User: The target is an HPt domain-containing protein from Roseobacteraceae.

Target sequence: MINSAGDTVVDGNAFREVIEIAHQMQGSSAVSELLRLSAALLEHCAYELARSDTRGQVSRIILISAELERMARDAAVQ

Starting nanobody, numbered sequentially along the chain: QVQLQESGGGLVQPGGSLRLSCAASGTTVSKNIMGWYRQAPGKERELVASIFQSGNIRYAESVEGRFTISRDNVKNTLYLQMNSLKPEDTAMYYCRDFTLDSWGQGTQVTVSS

Modelled complex:
């Protein structure tokens, strides 16, 4: 869904469906996969913020995303 | 101390090309999330290109297909190749290290006949 400024708009039902899908991820690799998904979501969040944020607020989200990727790799070797 | 130094700006005719460089010290360009912004007179600063830790590259719609961001890990330098330049690309261009929240001082690009 795209609004008049060309931005994608996600309604609340779609958001809840994403959360429900995540709750259904199970098994030995689920932790690594969920961490990787979370890192990817934060990377996109950082990009959208960076389009307007010149004061450095985006760097914190970037560092958190990088940490989640590291944790995902560590979880994958178990 | 992080320092970012832009160079490569100048005056160019419409349709021309320029390559901007951002030489970095006190930070590692290959490990950090980096980007290029521009600011035209009377306008807000705009993100035009970024390269993320995942390797993902994102461009503003207005420059996609014409600008290319890249980096040279040996020289610790970020680049912006700007092709098919238009008068509306006229702006001060800034390098930013998002990971350390640092800015360069900018280099002027002017596109006019």
């Amino acid at each position: 869904m795209i609004n008049s400024a060309g931005d994608t708009v996600v309604d609340g039902n779609a958001f809840r469906e994403v959360i429900e899908i995540a709750h259904q991820m199970q098994g030995s690799s689920a932790v690594s996969e969920l961490l990787r998904l979370s890192a990817a979501l934060l990377e996109h969040c950082a990009y959208e913020l960076a389009r307007s944020d010149t004061r450095g607020q985006v760097s914190r989200i970037i560092l958190i995303s990088a940490e989640l990727e590291r944790m995902a790799r560590d979880a994958a070797v178990q | 101390q992080v320092q970012l130094q832009e160079s490569g700006g100048g005056l160019v005719q419409p349709g021309g090309s320029l390559r901007l460089s951002c030489a970095a010290s006190g930070t590692t360009v290959s490990k950090n999330i980096m980007g290029w912004y521009r600011q035209a007179p009377g306008k807000e600063r705009e993100l035009v290109a970024s390269i993320f830790q995942s390797g993902n590259i994102r461009y503003a719609e207005s420059v996609e297909g014409r600008f290319t961001i890249s980096r040279d890990n040996v020289k610790n330098t970020l680049y912006l190749q700007m092709n098919s330049l238009k008068p509306e690309d006229t702006a001060m261009y800034y390098c930013r290290d998002f990971t350390l929240d640092s800015w360069g001082q900018g280099t002027q690009v002017t596109v006019s006949s």

Model: All structures and binding effects discussed here are inferred by computation, not observed in experiments.

User: What does Y59H/D101R do to the binder in the first trial?

Model: Predicted affinity decreases. Originally, binder Y59 in CDR2 grazes target Y47, and D101 in CDR3 rests against target G56. The variant cannot be placed reliably, so its contacts are unknown. Either replacement could be responsible, and neither is kept.

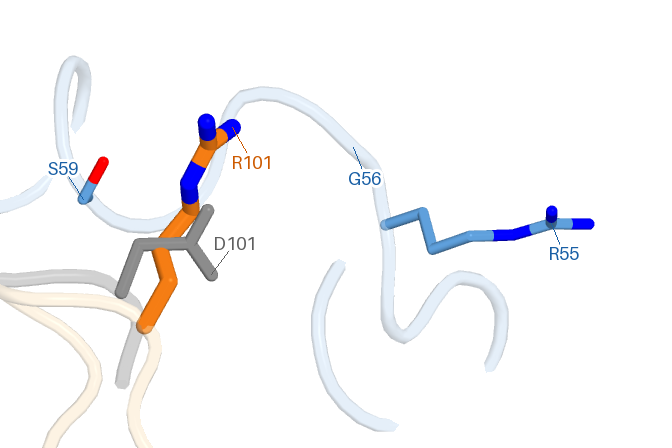
D101R is shown near target R55, G56 and S59, with the old side chain gray, the new one orange and target residues blue. Throughout, dashed lines are the polar contacts of just the one model drawn; a bond that most other predictions lack is treated as absent in the text.

User: What about R96N in CDR3?

Model: This replacement is predicted to be harmful. Binder R96 lies against T54 in a target loop. The shorter, neutral asparagine may not reach it, though the variant's position is too uncertain to tell. Arginine stays.

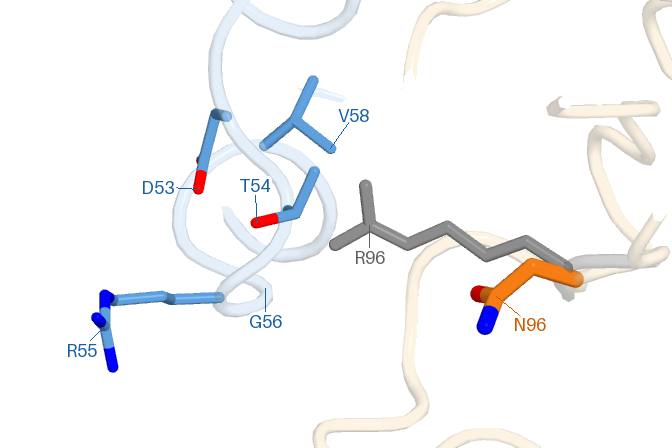
R96N is laid onto the earlier design's pose, near target T54, R55 and V58.

User: How does Q53L/F98Y fare?

Model: Predicted affinity falls. Binder Q53 in CDR2 meets target A66, while F98 in CDR3 covers target A50, V58 and I62. A hydroxyl might suit that nonpolar patch poorly, but there is no dependable model of the complex and the replacements are not separated. Both are dropped.

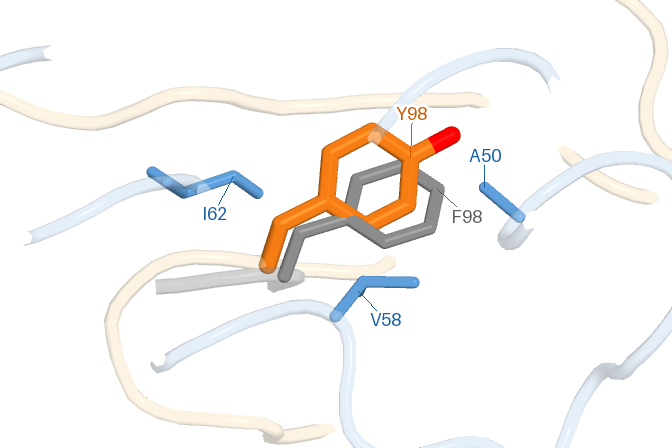
F98Y is shown with target A50, V58 and I62.

User: And N56H/D101L?

Model: The pair is predicted to be very harmful and is discarded. It replaces binder N56, a CDR2 hydrogen-bond partner of target E43, and puts a nonpolar side chain where D101 meets target G56. No trustworthy arrangement emerges to show which matters more.

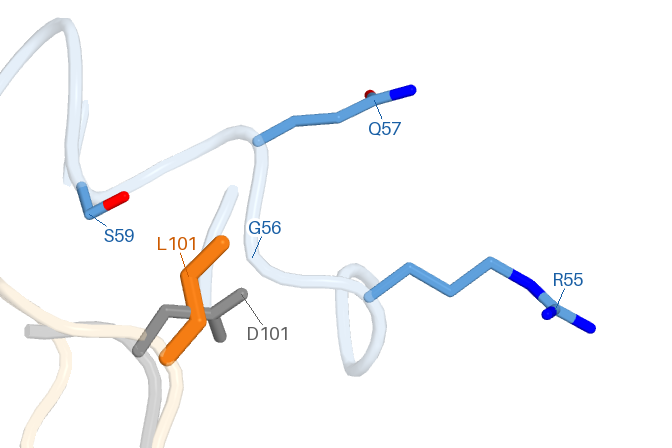
D101L is overlaid on the earlier design's pose, beside target R55, G56 and S59.

User: What happens with N32G in CDR1?

Model: Predicted affinity increases, making this the best design so far. Neither residue at binder position 32 holds a steady target contact. Elsewhere, binder F52 gains contact with target A46 and I62, while N56 loses its hydrogen bond to target E43. Glycine's backbone freedom may let the neighbouring loops settle differently.

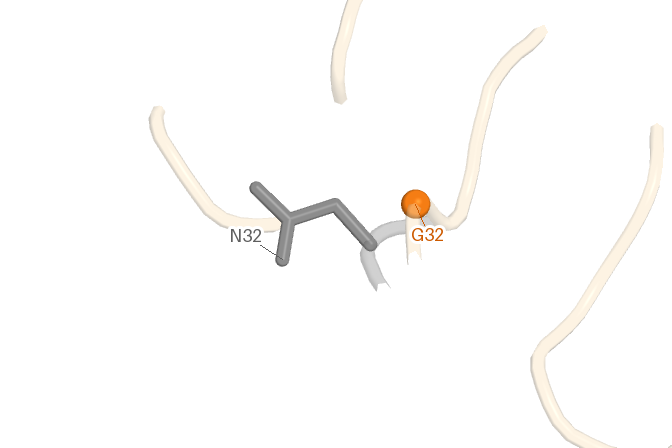
N32G is shown with no target residue close enough to be drawn.

User: With that design as the base, what does F98L do?

Model: It is predicted to be harmful. Leucine still reaches target A50 and V58 but loses I62. Binder F52 also lets go of target A46 and I62, although N56 regains its bond to target E43. The broader phenylalanine probably fills this hydrophobic patch better, and it is retained.

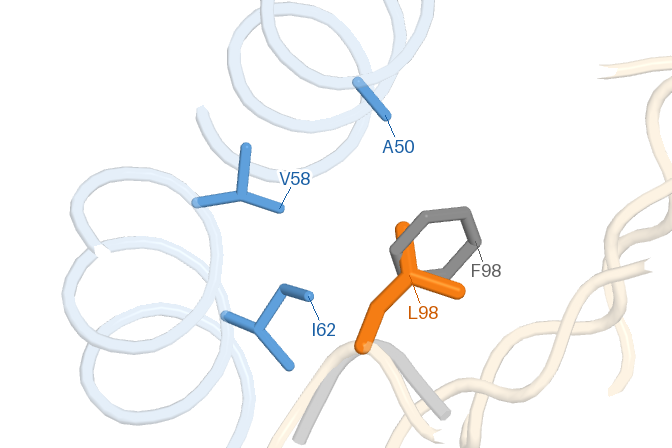
F98L is shown against target A50, V58 and I62.

User: What comes of I33S in CDR1?

Model: The replacement is predicted to be helpful and joins N32G in the best design so far. Serine touches target I62, as isoleucine does. Binder N56 recovers its hydrogen bond to target E43, while binder F52 loses target A46 and F98 loses target I62. A smaller residue may ease the fit, but these mixed changes do not fully explain the gain.

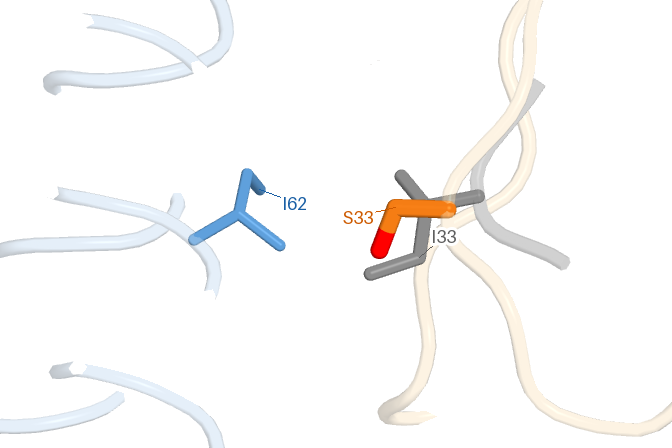
I33S is shown beside target I62.

User: And S33R at the same position?

Model: Predicted affinity decreases sharply, so serine stays. Binder S33 sits against hydrophobic target I62, where a long, charged side chain may be hard to accommodate. That is tentative, since the variant has no reliable placement.

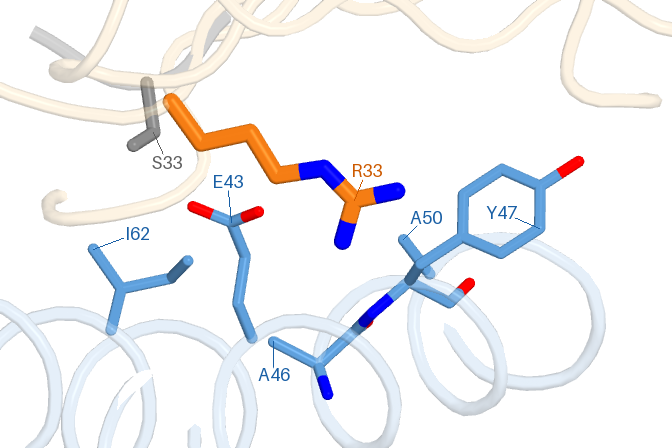
S33R is laid onto the earlier design's pose, near target E43, Y47 and I62.

User: What is the effect of T99S in CDR3?

Model: It is predicted to be harmless, with no clear benefit, and is not adopted. Binder T99 leans on target L63, whereas serine only brushes target S59, I62 and L63. Threonine's extra methyl group apparently contributes little.

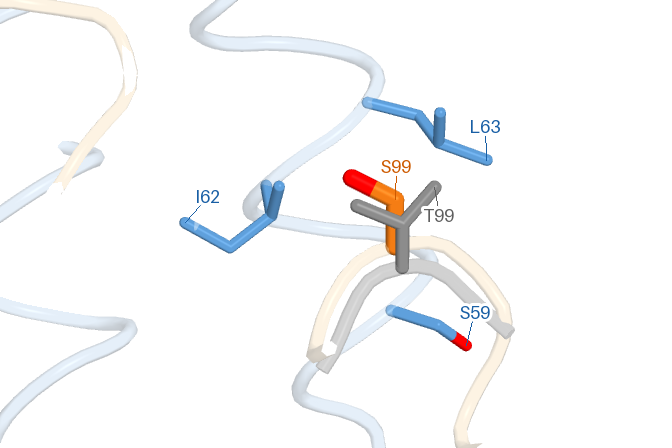
T99S is shown with target S59, I62 and L63.

User: How about S50R/R96H?

Model: A large drop in affinity is predicted, and neither replacement is kept. Binder S50 in CDR2 lightly touches target Y47, and R96 meets target T54. Arginine could crowd the first site, or histidine fall short at the second, but the modelled complex is too uncertain to decide.

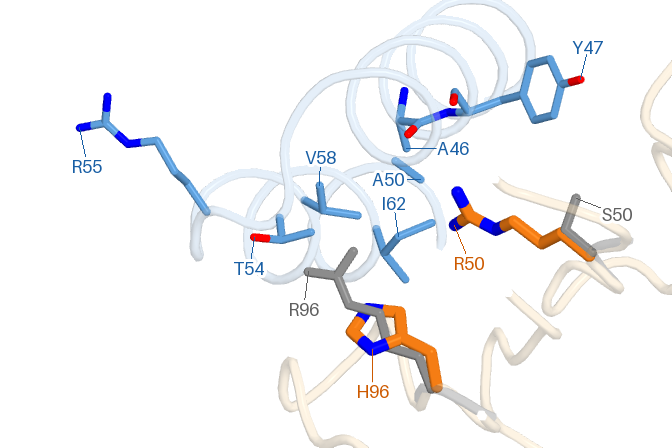
S50R and R96H are overlaid on the earlier design's pose, near target Y47, A50 and T54.

User: What does S33Y do?

Model: Predicted affinity decreases, and the replacement is rejected. Tyrosine keeps serine's contact with target I62 and extends to V58. Binder F98 already lies on target V58, so the ring may be competing for occupied space.

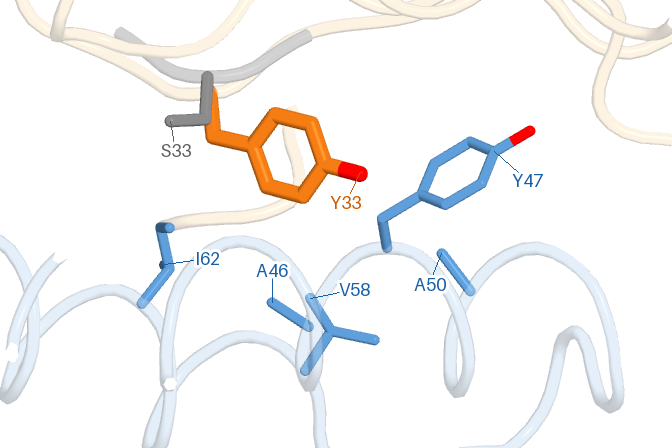
S33Y is shown among target Y47, A50, V58 and I62.

User: What about G32N/Q53R?

Model: Predicted affinity is essentially unchanged, so the best design so far stands. Binder position 32 still has no steady contact. Arginine at 53 meets target A66 more fully than glutamine, while binder T99 loses target L63. Undoing N32G could mask a benefit from arginine, but this trial cannot establish that.

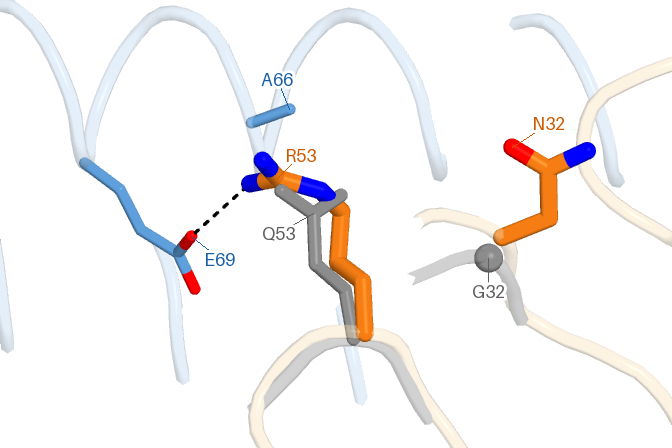
G32N/Q53R is shown near target A66 and E69, with the old binder laid onto the new pose.

User: And Q53H/N56S?

Model: Together they are predicted to be harmless, though no improvement, and are set aside. Where binder Q53 only skims target A66, histidine lies against target I62 and A66 and hydrogen-bonds to S65. Serine at binder position 56, however, lacks asparagine's bond to target E43. The gain and loss may cancel.

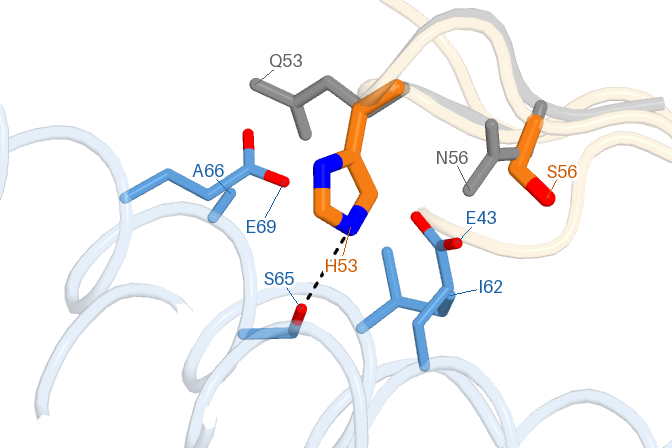
Q53H/N56S is shown with target E43, I62, S65, A66 and E69.

User: How does S33W fare?

Model: It is predicted to be harmful and is not kept. Tryptophan spreads beyond serine's contact with target I62 to A46, Y47, A50 and V58. Yet like isoleucine, arginine and tyrosine, it does worse than serine, suggesting that small size matters more here than added contact.

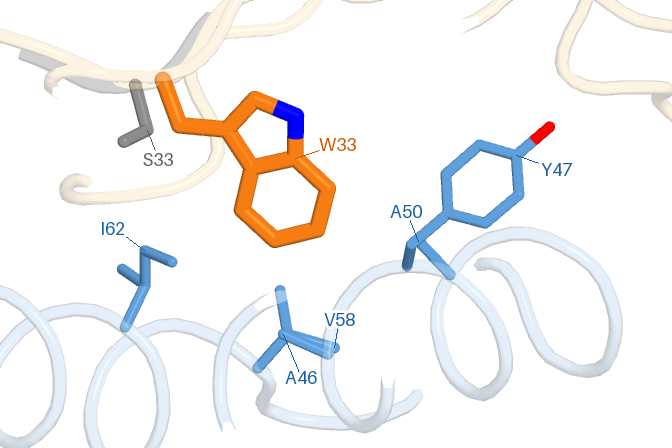
S33W is shown among target A46, Y47, A50, V58 and I62.

User: What happens with F52V in CDR2?

Model: Predicted affinity decreases greatly. Binder F52 spans target E43, Y47 and I62, whereas valine reaches only E43. The aromatic ring probably bridges the target's helices in a way that a short, branched side chain cannot. Phenylalanine stays.

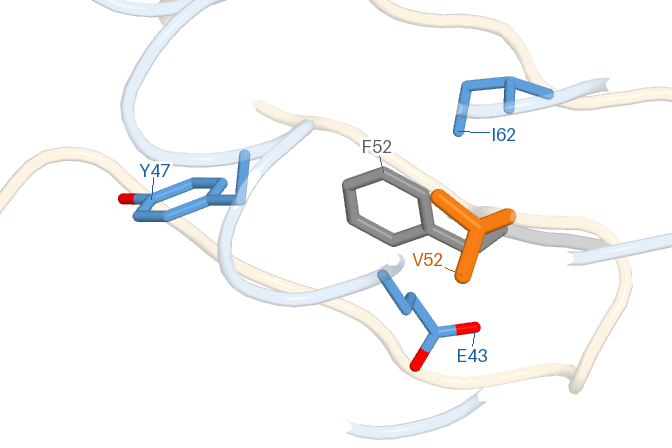
F52V is shown with target E43, Y47 and I62.

User: What does Q53H/L100S do?

Model: Predicted affinity increases, and both replacements are carried forward. In place of glutamine's faint contact with target A66, histidine nestles against target I62, S65, A66 and E69, hydrogen-bonding to S65 and E69. In CDR3, binder L100 has no steady contact, and serine just grazes target S59. Histidine's bonds, with binder N56 still present, plausibly explain the gain, but neither replacement is tested alone.

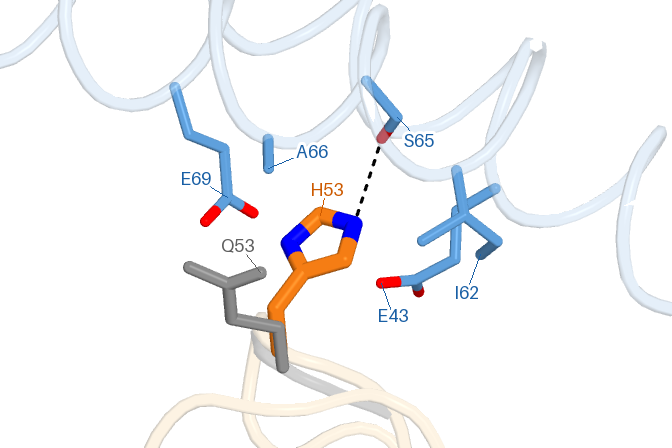
Q53H is shown with target I62, S65, A66 and E69.

User: Which design is best overall?

Model: The one carrying N32G/I33S/Q53H/L100S. Its predicted affinity is far higher than the starting nanobody's, although confidence in the modelled interface is only moderate.

Final sequence: QVQLQESGGGLVQPGGSLRLSCAASGTTVSKGSMGWYRQAPGKERELVASIFHSGNIRYAESVEGRFTISRDNVKNTLYLQMNSLKPEDTAMYYCRDFTSDSWGQGTQVTVSS

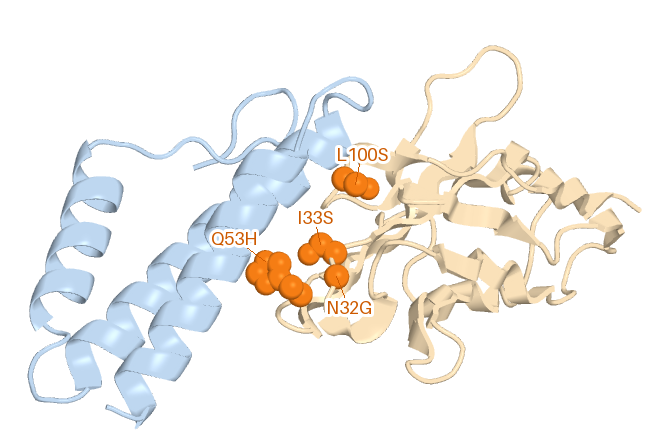
The final complex shows the target in pale blue, the binder in pale orange and side chains that differ from the start as orange spheres.

User: What does this target want from a binder?

Model: The predictions favor hydrophobic cover for its helical face. Binder F52 lies across target E43, Y47 and I62, and F98 covers target A50 and V58, with a backbone hydrogen bond to target S59. Both positions appear to need a broad ring. The framework contributes too: binder L47 meets target Y47, A50 and R51, Y37 hydrogen-bonds to the backbone of target A50, and Y37 and W103 contact target T54.

Around this core, the models favor polar partners: binder S54 and N56 for target E43, R58 for target H44, and H53 for target S65 and E69. In CDR1 they prefer glycine at 32 and a small residue at 33, while binder position 99 accepts threonine or serine.

The predictions argue against bulk or a long charged side chain at binder position 33, smaller aliphatic residues at 52 or 98, and asparagine in place of R96. Replacements at binder S50, Y59 and D101 appear only in unfavorable pairs, so their individual effects remain unresolved.